# Editing a minibinder against a molybdopterin synthase sulfur carrier subunit

The surface covered by this binder spans several strands, neighbouring loops and a short helix of the molybdopterin synthase sulfur carrier subunit from Betaproteobacteria. The 94-residue minibinder started with its first and fourth helices against it.

Target: MHIQVKFFASLREKLGVSQMSLDLPHEVKTIGDLRLELAKYSPGWDEIFAPQQNMRAAQHQVMVESTTLLEDGAEIAFFPPVTGG

Starting binder: MKKKELRQELENFAAKLIIKLWDDVKSIEEAKDFIKEFLEQIPFFVEPFKGLNSLYKELAERSEKIDDGDDLEELKDELEEFIMRFFDIADEVQ

Predicted complex (target, then binder):
């Protein structure tokens, strides 16, 4: 499965990248699975993509949940969690 | 009308705008055009999301100060932060 992932706002700054092209193993099926793969990508990313971080995701510009299935060729956008007031 | 559906519409709008901002806006002139289109669409959401009136006014006032000599990347960062506030406003509807 081939996807494009984009990172916005403070997430882009924290990661040091704005986008990635990924070839995912067949076992990776959901947005949540994708987050687990991204958590392994670089030091410090495990905390950023941790499940307790209320991060928002969109697939093809439509907001989705962690249980949503990835589509082959999808554009996935991640937005940082709300940091509270 | 269900609040969850309205919240998702606002969030989808915000996501689309942020992506378009970074994909399509490549000059100060295009940023000005982007803001005009953005401001024209906000009133559609204003009645169900009362916090958007304040955001609209702030964005309109900010847009009046855009100068052709401004740094484009810094301006896009500012516009993105305005759009990110839509997510905060959507969360408050819960």
């Amino acid at each position: 499965m081939h996807i494009q992932v984009k990172f916005f706002a403070s997430l882009r700054e924290k990661l040091g990248v704005s986008q990635m092209s990924l070839d995912l193993p067949h076992e990776v099926k959901t947005i949540g699975d994708l987050r687990l793969e991204l958590a392994k990508y670089s030091p410090g990313w495990d905390e950023i993509f941790a499940p307790q971080q209320n991060m928002r995701a969109a697939q093809h510009q439509v907001m989705v949940e962690s249980t949503t299935l990835l589509e082959d060729g999808a554009e996935i956008a991640f937005f940082p969690p709300v940091t509270g007031g | 009308m269900k609040k969850k559906e309205l919240r998702q519409e606002l969030e989808n709008f915000a996501a689309k705008l942020i992506i378009k901002l970074w994909d399509d806006v490549k000059s100060i002139e295009e940023a000005k055009d982007f803001i005009k289109e953005f401001l024209e669409q906000i009133p559609f959401f204003v009645e169900p999301f009362k916090g958007l009136n304040s955001l609209y006014k702030e964005l309109a006032e900010r847009s009046e100060k855009i100068d052709d000599g401004d740094d484009l990347e810094e301006l896009k960062d500012e516009l993105e932060e305005f759009i990110m506030r839509f997510f905060d406003i959507a969360d408050e509807v819960q």

On the target, Phe8, Met63 and Phe79 offered nonpolar surface, with charged Lys6, Arg12 and Arg56 nearby. All structures and all effects of sequence changes were computed, not measured. Each variant was made from the incumbent, the best design up to that point, and compared with it.

## 1. D23E+E80K+F87Y

Carrying D23E+E80K+F87Y, the binder was predicted to bind far worse than the incumbent. No reliable complex emerged. Binder Asp23 had paired with target Lys6, and binder Phe87 had lain against target Arg56, Met63 and Phe79. Binder Glu80 had formed a salt bridge with target Arg12, so reversing its charge was a plausible cause.

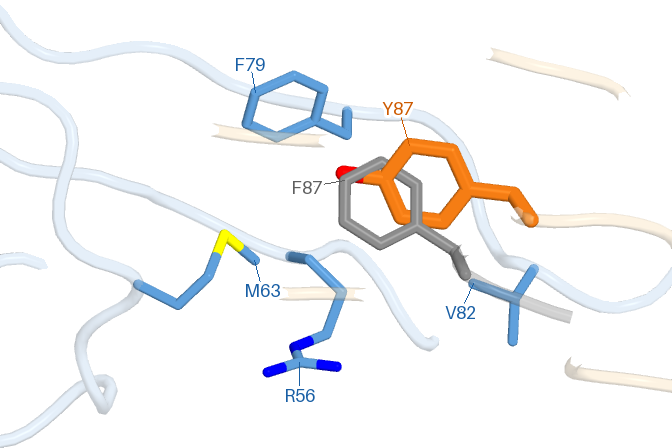
F87Y beside target Arg56, Met63 and Phe79, with the old side chain gray, the new one orange and target residues blue. These views use one predicted model apiece and draw its polar contacts as dashes; the description keeps to bonds found in a majority of the models.

## 2. I18A+I19V

Variant I18A+I19V was predicted to preserve affinity. On helix 1, the smaller Ala18 still reached target Phe8 and Phe79, while Val19 kept target Phe8 and Gln61 but lost Ala77. These sites apparently tolerated less bulk, but the incumbent stayed.

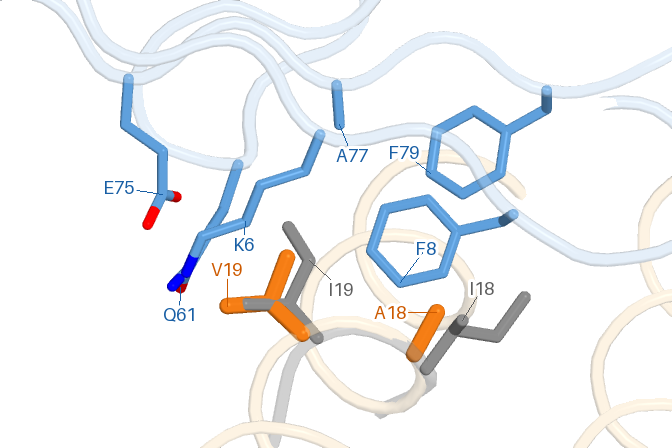
I18A+I19V near target Phe8, Gln61, Ala77 and Phe79.

## 3. I28K+F87I

I28K+F87I pushed predicted binding downward. Binder position 28 made no lasting target contact in either form. On helix 4, Ile87 gave up the ring's contacts and only grazed target Val82, while binder Met84 lost target Ala9, Phe79 and Pro80. The helix probably sat less snugly.

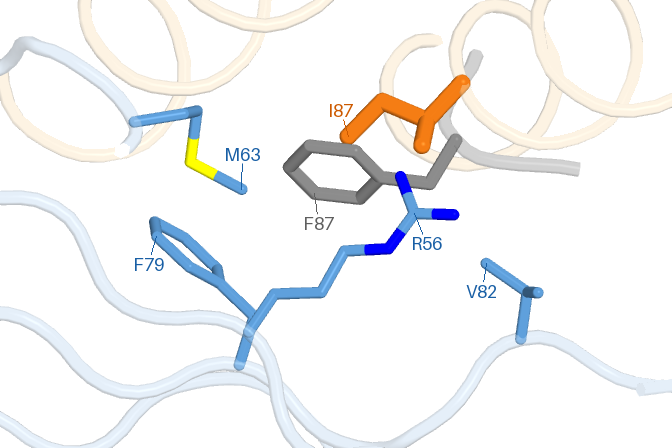
F87I near target Arg56, Met63, Phe79 and Val82.

## 4. A15G+E80M+D88F

With A15G+E80M+D88F, modelled binding was far worse, and the binder's placement was uncertain. Binder Ala15 had touched target Phe79, and binder Asp88 target Val82. Glycine can destabilize a helix, and methionine could not reproduce Glu80's salt bridge or its hydrogen bond to the backbone of target Ala9.

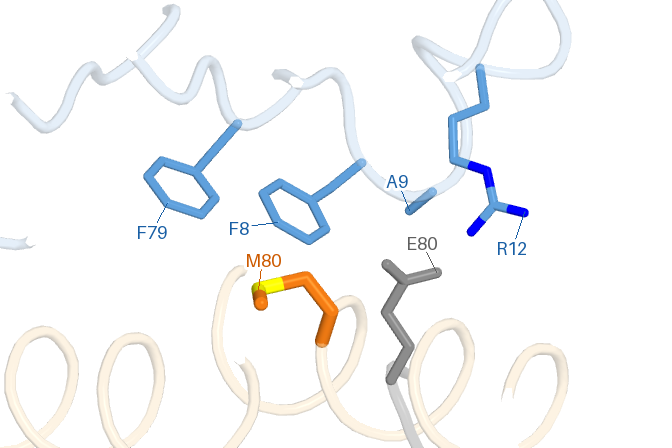
E80M near target Phe8, Ala9 and Arg12.

## 5. N12F+D88I

Variant N12F+D88I lowered predicted affinity. Binder Ile88 still touched target Val82, but binder Phe12 merely brushed target Gln61 and Met63. The binder's Asn12 and Gln8 had each hydrogen-bonded to the Met63 backbone, and both bonds disappeared, suggesting that this edge needed polar partners.

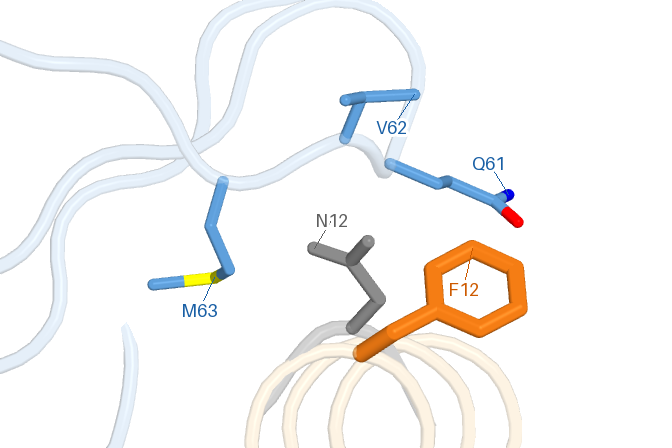
N12F near target Gln61, Val62 and Met63.

## 6. I18A+D91A

Basically, I18A+D91A moved predicted binding upward, and the variant became the incumbent. Binder Ala18 retained target Phe8 and Phe79. Position 91 traded a salt bridge with target Arg56 for contact with Val82, and binder Asp77 no longer sat close to the like-charged target Glu13. Smaller side chains may have let the helices settle, though neither edit was tested alone.

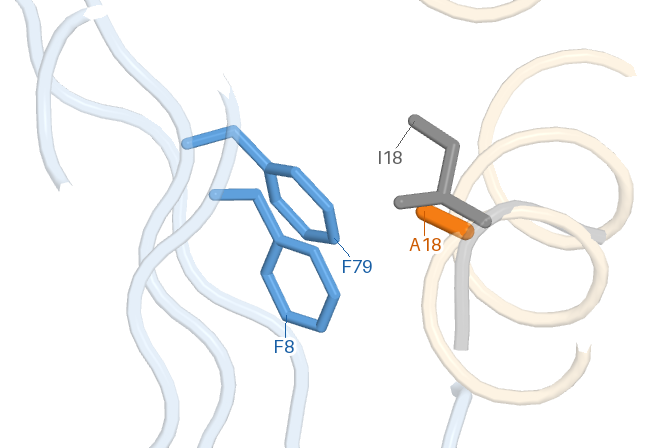
I18A beside target Phe8 and Phe79.

## 7. M1Q+I19V+F87I

Carrying M1Q+I19V+F87I, the binder was expected to bind worse than the incumbent. Its first residue stayed clear of the target. Val19 lost target Glu75 and Ala77, and Ile87 kept Phe79 but lost Arg56 and Met63. Thinner packing on both helices may have been the cost in this background.

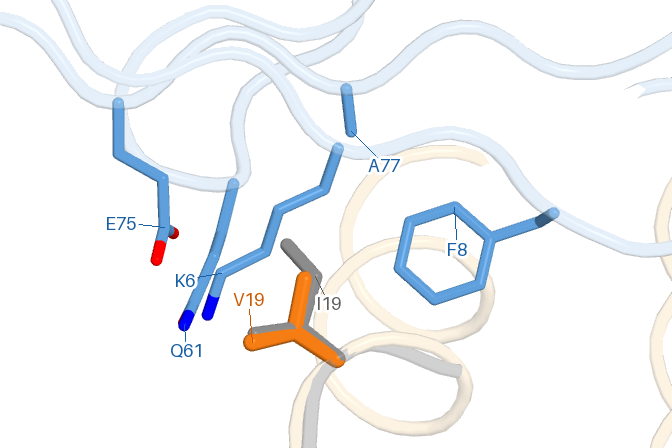
I19V near target Phe8, Gln61, Glu75 and Ala77.

## 8. Q8R+N12V

Variant Q8R+N12V was computed to reduce affinity sharply. Binder Arg8 found no stable partner, and binder Val12 hardly reached target Met63. As in variant 5, both hydrogen bonds to that residue's backbone were gone.

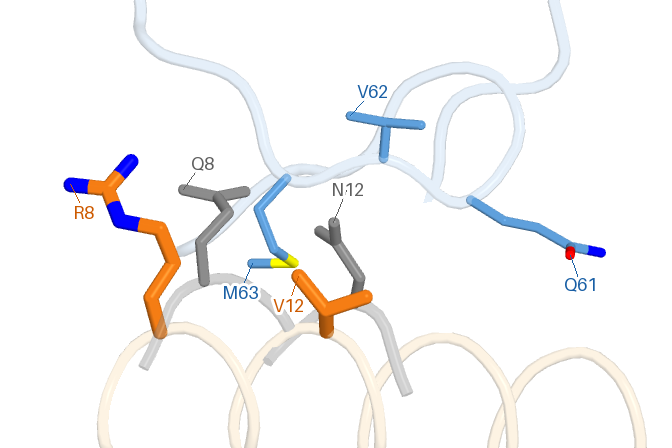
Q8R+N12V near target Gln61, Val62 and Met63.

## 9. E11L+W22R

E11L+W22R raised predicted binding, and both edits were carried forward. Binder Leu11 replaced a salt bridge to target Arg56 with nonpolar contact on Met63, which binder Ala15 now also touched. Binder Arg22 kept the tryptophan's contact with target Phe8, but brought a positive charge near target Arg12. Better coverage of Met63 may have outweighed that repulsion.

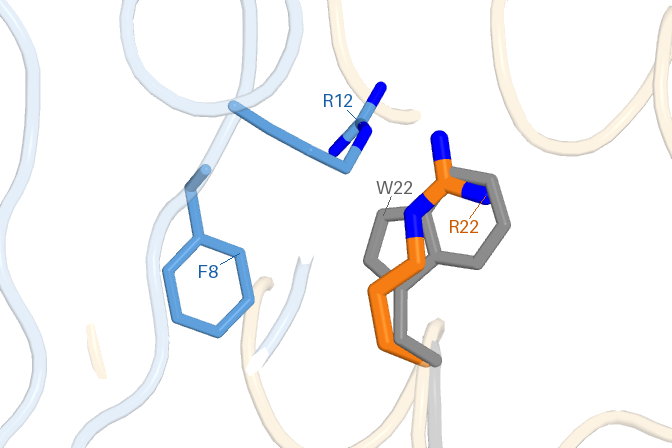
W22R beside target Phe8 and Arg12.

## 10. I19P+F87H+E92N

With I19P+F87H+E92N, the binder fell far behind the incumbent in predicted binding. Its Pro19 lost target Glu75 and Ala77, His87 lost target Phe79, and Asn92 only skimmed the target's tail. Proline lacks the amide hydrogen needed within a helix, so strain in helix 1 was a likely contributor.

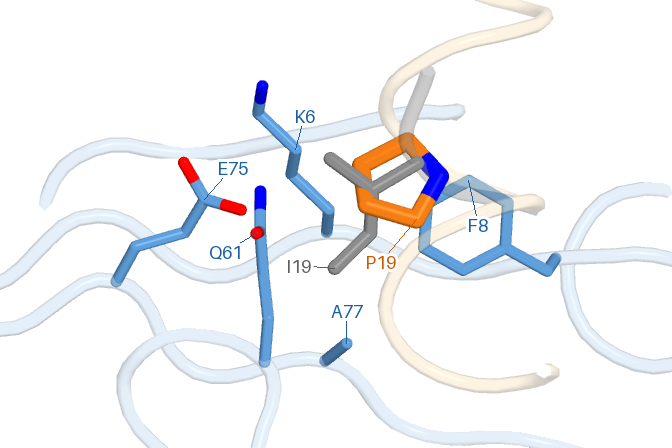
I19P near target Phe8, Gln61, Glu75 and Ala77.

## 11. Q8L+L11A+E81Q

Variant Q8L+L11A+E81Q weakened modelled affinity. Binder Leu8 could not hydrogen-bond to the backbone of target Met63. Binder Ala11 still touched Met63, but Ala15 no longer did, and position 81 remained marginal beside target Ala9. A looser hold around Met63 could explain the decline.

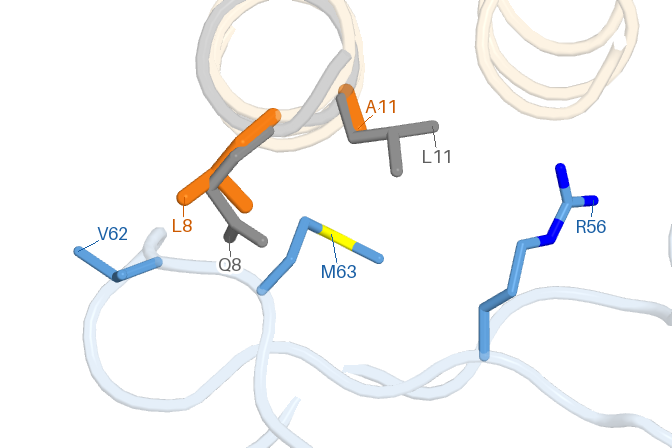
Q8L+L11A near target Arg56, Val62 and Met63.

## 12. E81W+A91V

E81W+A91V sent predicted binding downward. Binder Trp81 lost the glutamate's faint contact with target Ala9. Binder Val91 rested against target Arg56 and Val82, and binder Arg22 gained hydrogen bonds to the target backbone. These contacts did not explain the result.

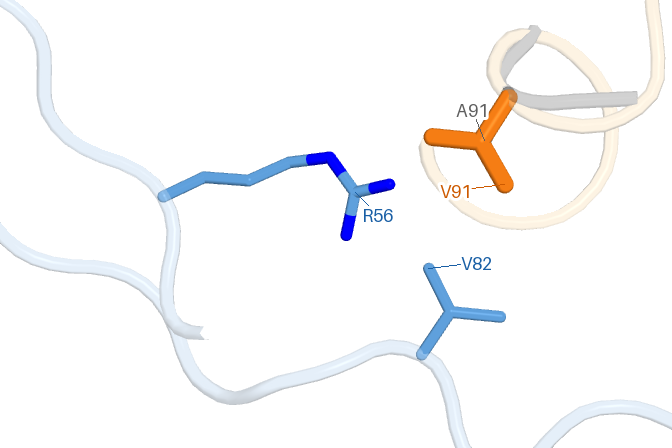
A91V beside target Arg56 and Val82.

## 13. A18G+E80N

Carrying A18G+E80N, the binder was predicted to bind far worse, with no dependable docked structure. Gly18 removed the methyl group that had met target Phe8 and Phe79. Asn80 was shorter than glutamate and neutral, so it could not keep the salt bridge to target Arg12. Either loss could have mattered.

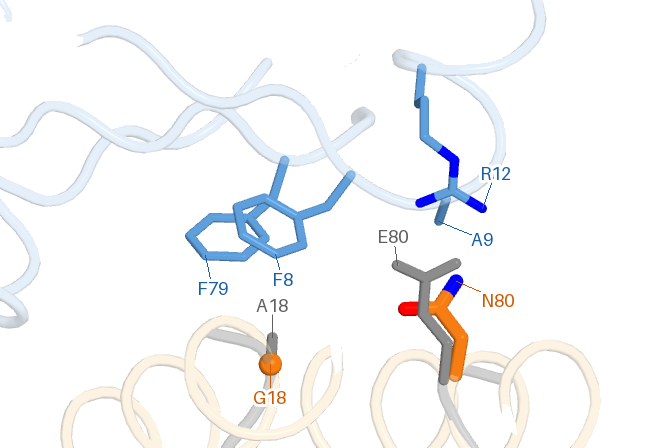
A18G+E80N laid onto the earlier design's pose, near target Phe8, Ala9, Arg12 and Phe79.

## 14. I19V+D68K+F87I

Variant I19V+D68K+F87I enhanced predicted affinity and became the incumbent. Binder Val19 kept target Gln61 and Glu75, and binder Ile87 kept target Met63 and Phe79. Position 68, in a binder loop, remained off the interface. Binder Arg22 gained hydrogen bonds to the backbones of target Phe7 and Ser18.

I19V and F87I had also appeared in the unsuccessful variant 7. The intervening Leu11 and Arg22 may have changed how they fitted, although the different third edit could also have mattered.

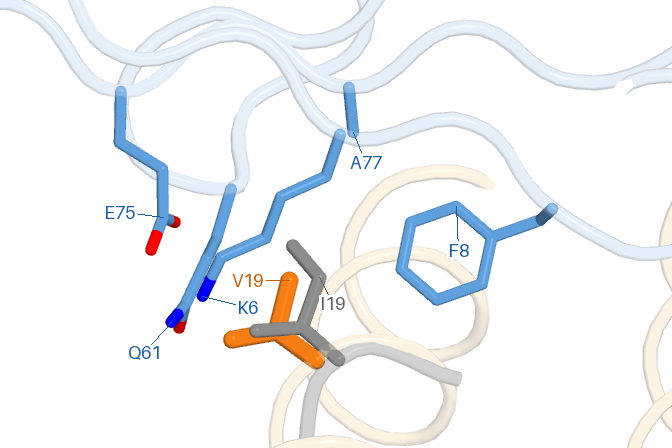
I19V near target Phe8, Gln61 and Glu75.

## 15. R7A+L55V+A90G

R7A+L55V+A90G drove predicted binding down. None of these binder positions held a target contact before or after. The cause may have been internal, since valine and glycine favor helices less than leucine and alanine do.

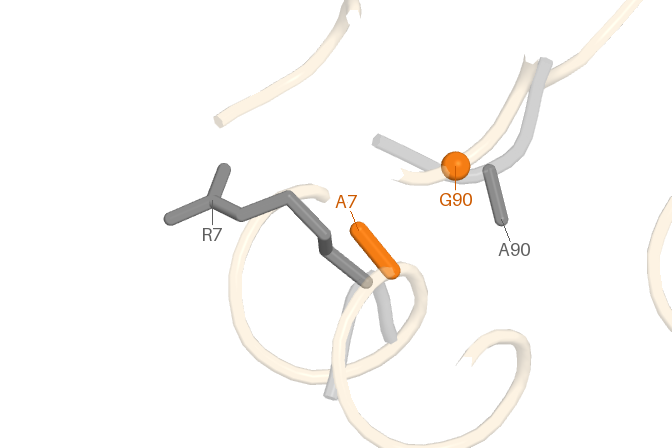
R7A+A90G, with no target residue close enough to be drawn.

## 16. L11I+D77R

With L11I+D77R, computed binding was far worse than the incumbent's. Binder Ile11 still met target Met63. Binder Asp77, however, had formed a salt bridge with target Arg12, which its replacement scarcely touched. Swapping attraction for a like charge was the likelier problem.

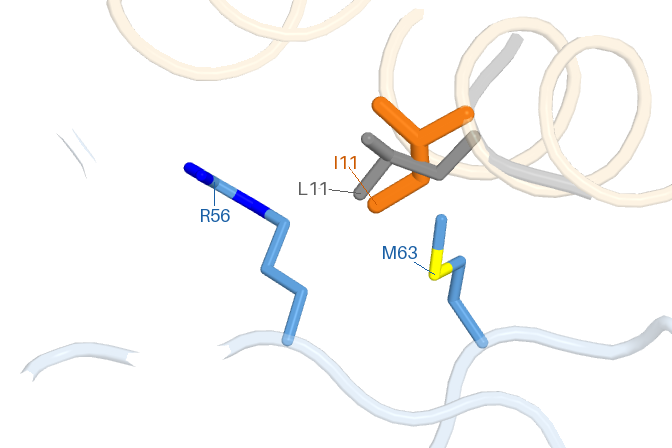
L11I near target Arg56 and Met63.

## 17. E80Q+M84F

Variant E80Q+M84F lowered predicted affinity greatly. Binder Phe84 kept the methionine's contacts with target Ala9, Phe79 and Pro80, and added Phe8 and Val82. Binder Gln80 lost both the salt bridge to target Arg12 and the hydrogen bond to the Ala9 backbone. The extra packing apparently did not compensate, and the ring may itself have displaced the helix.

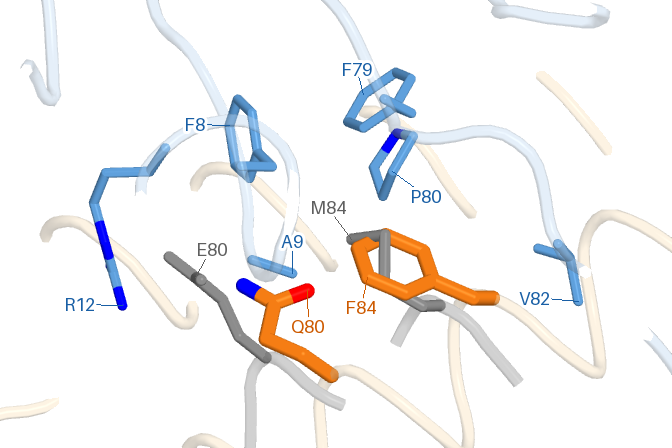
E80Q+M84F near target Phe8, Ala9, Arg12, Phe79 and Val82.

## 18. A15R+R22F+I87V

Basically, A15R+R22F+I87V pushed predicted binding far downward, leaving no trustworthy complex. Binder Ala15 had nestled among target Gln61, Met63 and Phe79, where arginine probably lacked room. Phe22 could not make Arg22's hydrogen bonds, and Val87 offered less surface to target Met63 and Phe79.

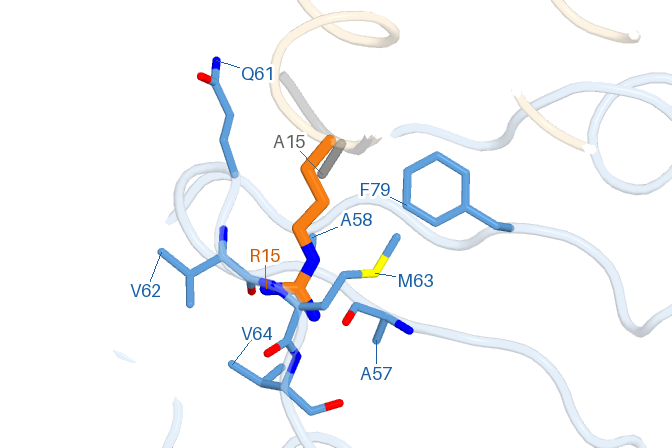
A15R laid onto the earlier design's pose, near target Gln61, Met63 and Phe79.

## What the target wants from a binder

Variant 14 was the best overall, carrying E11L+I18A+I19V+W22R+D68K+F87I+D91A. It had a confidently modelled interface and was predicted to bind far better than the start.

Final binder: MKKKELRQELLNFAAKLAVKLRDDVKSIEEAKDFIKEFLEQIPFFVEPFKGLNSLYKELAERSEKIDKGDDLEELKDELEEFIMRFIDIAAEVQ

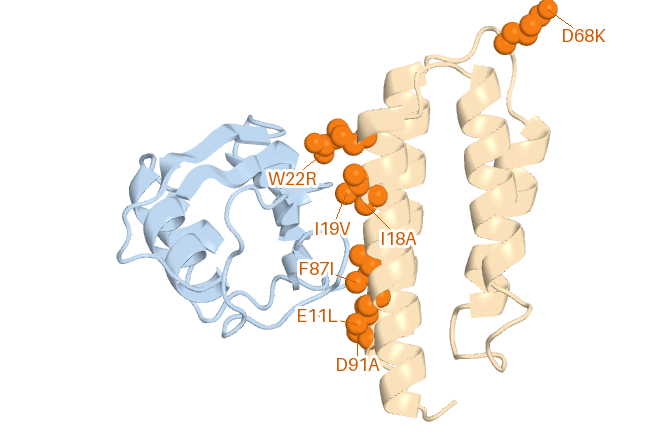
The final complex, with the target pale blue, the binder pale orange and side chains that differ from the start as orange spheres.

Because edits always came in groups, the preferences at single positions are inferences. The predictions favored a nonpolar centre over target Phe8, Met63 and Phe79. On the binder, that meant alanine at 15 and 18, leucine at 11, methionine at 84, and valine at 19 with isoleucine at 87, a pair that helped only in the later background.

Around that centre, the predictions favored binder Gln8 and Asn12 for hydrogen bonds to the target Met63 backbone, and binder Asp77 and Glu80 for salt bridges to target Arg12. Every variant that replaced Glu80 fared far worse. Binder Arg22 reached the target backbone and Asp23 paired with target Lys6, whereas the salt bridges to target Arg56 appeared dispensable.

The predictions argued against removing those amides or the acids facing Arg12, crowding binder position 15, and putting glycine or proline into the binding helices.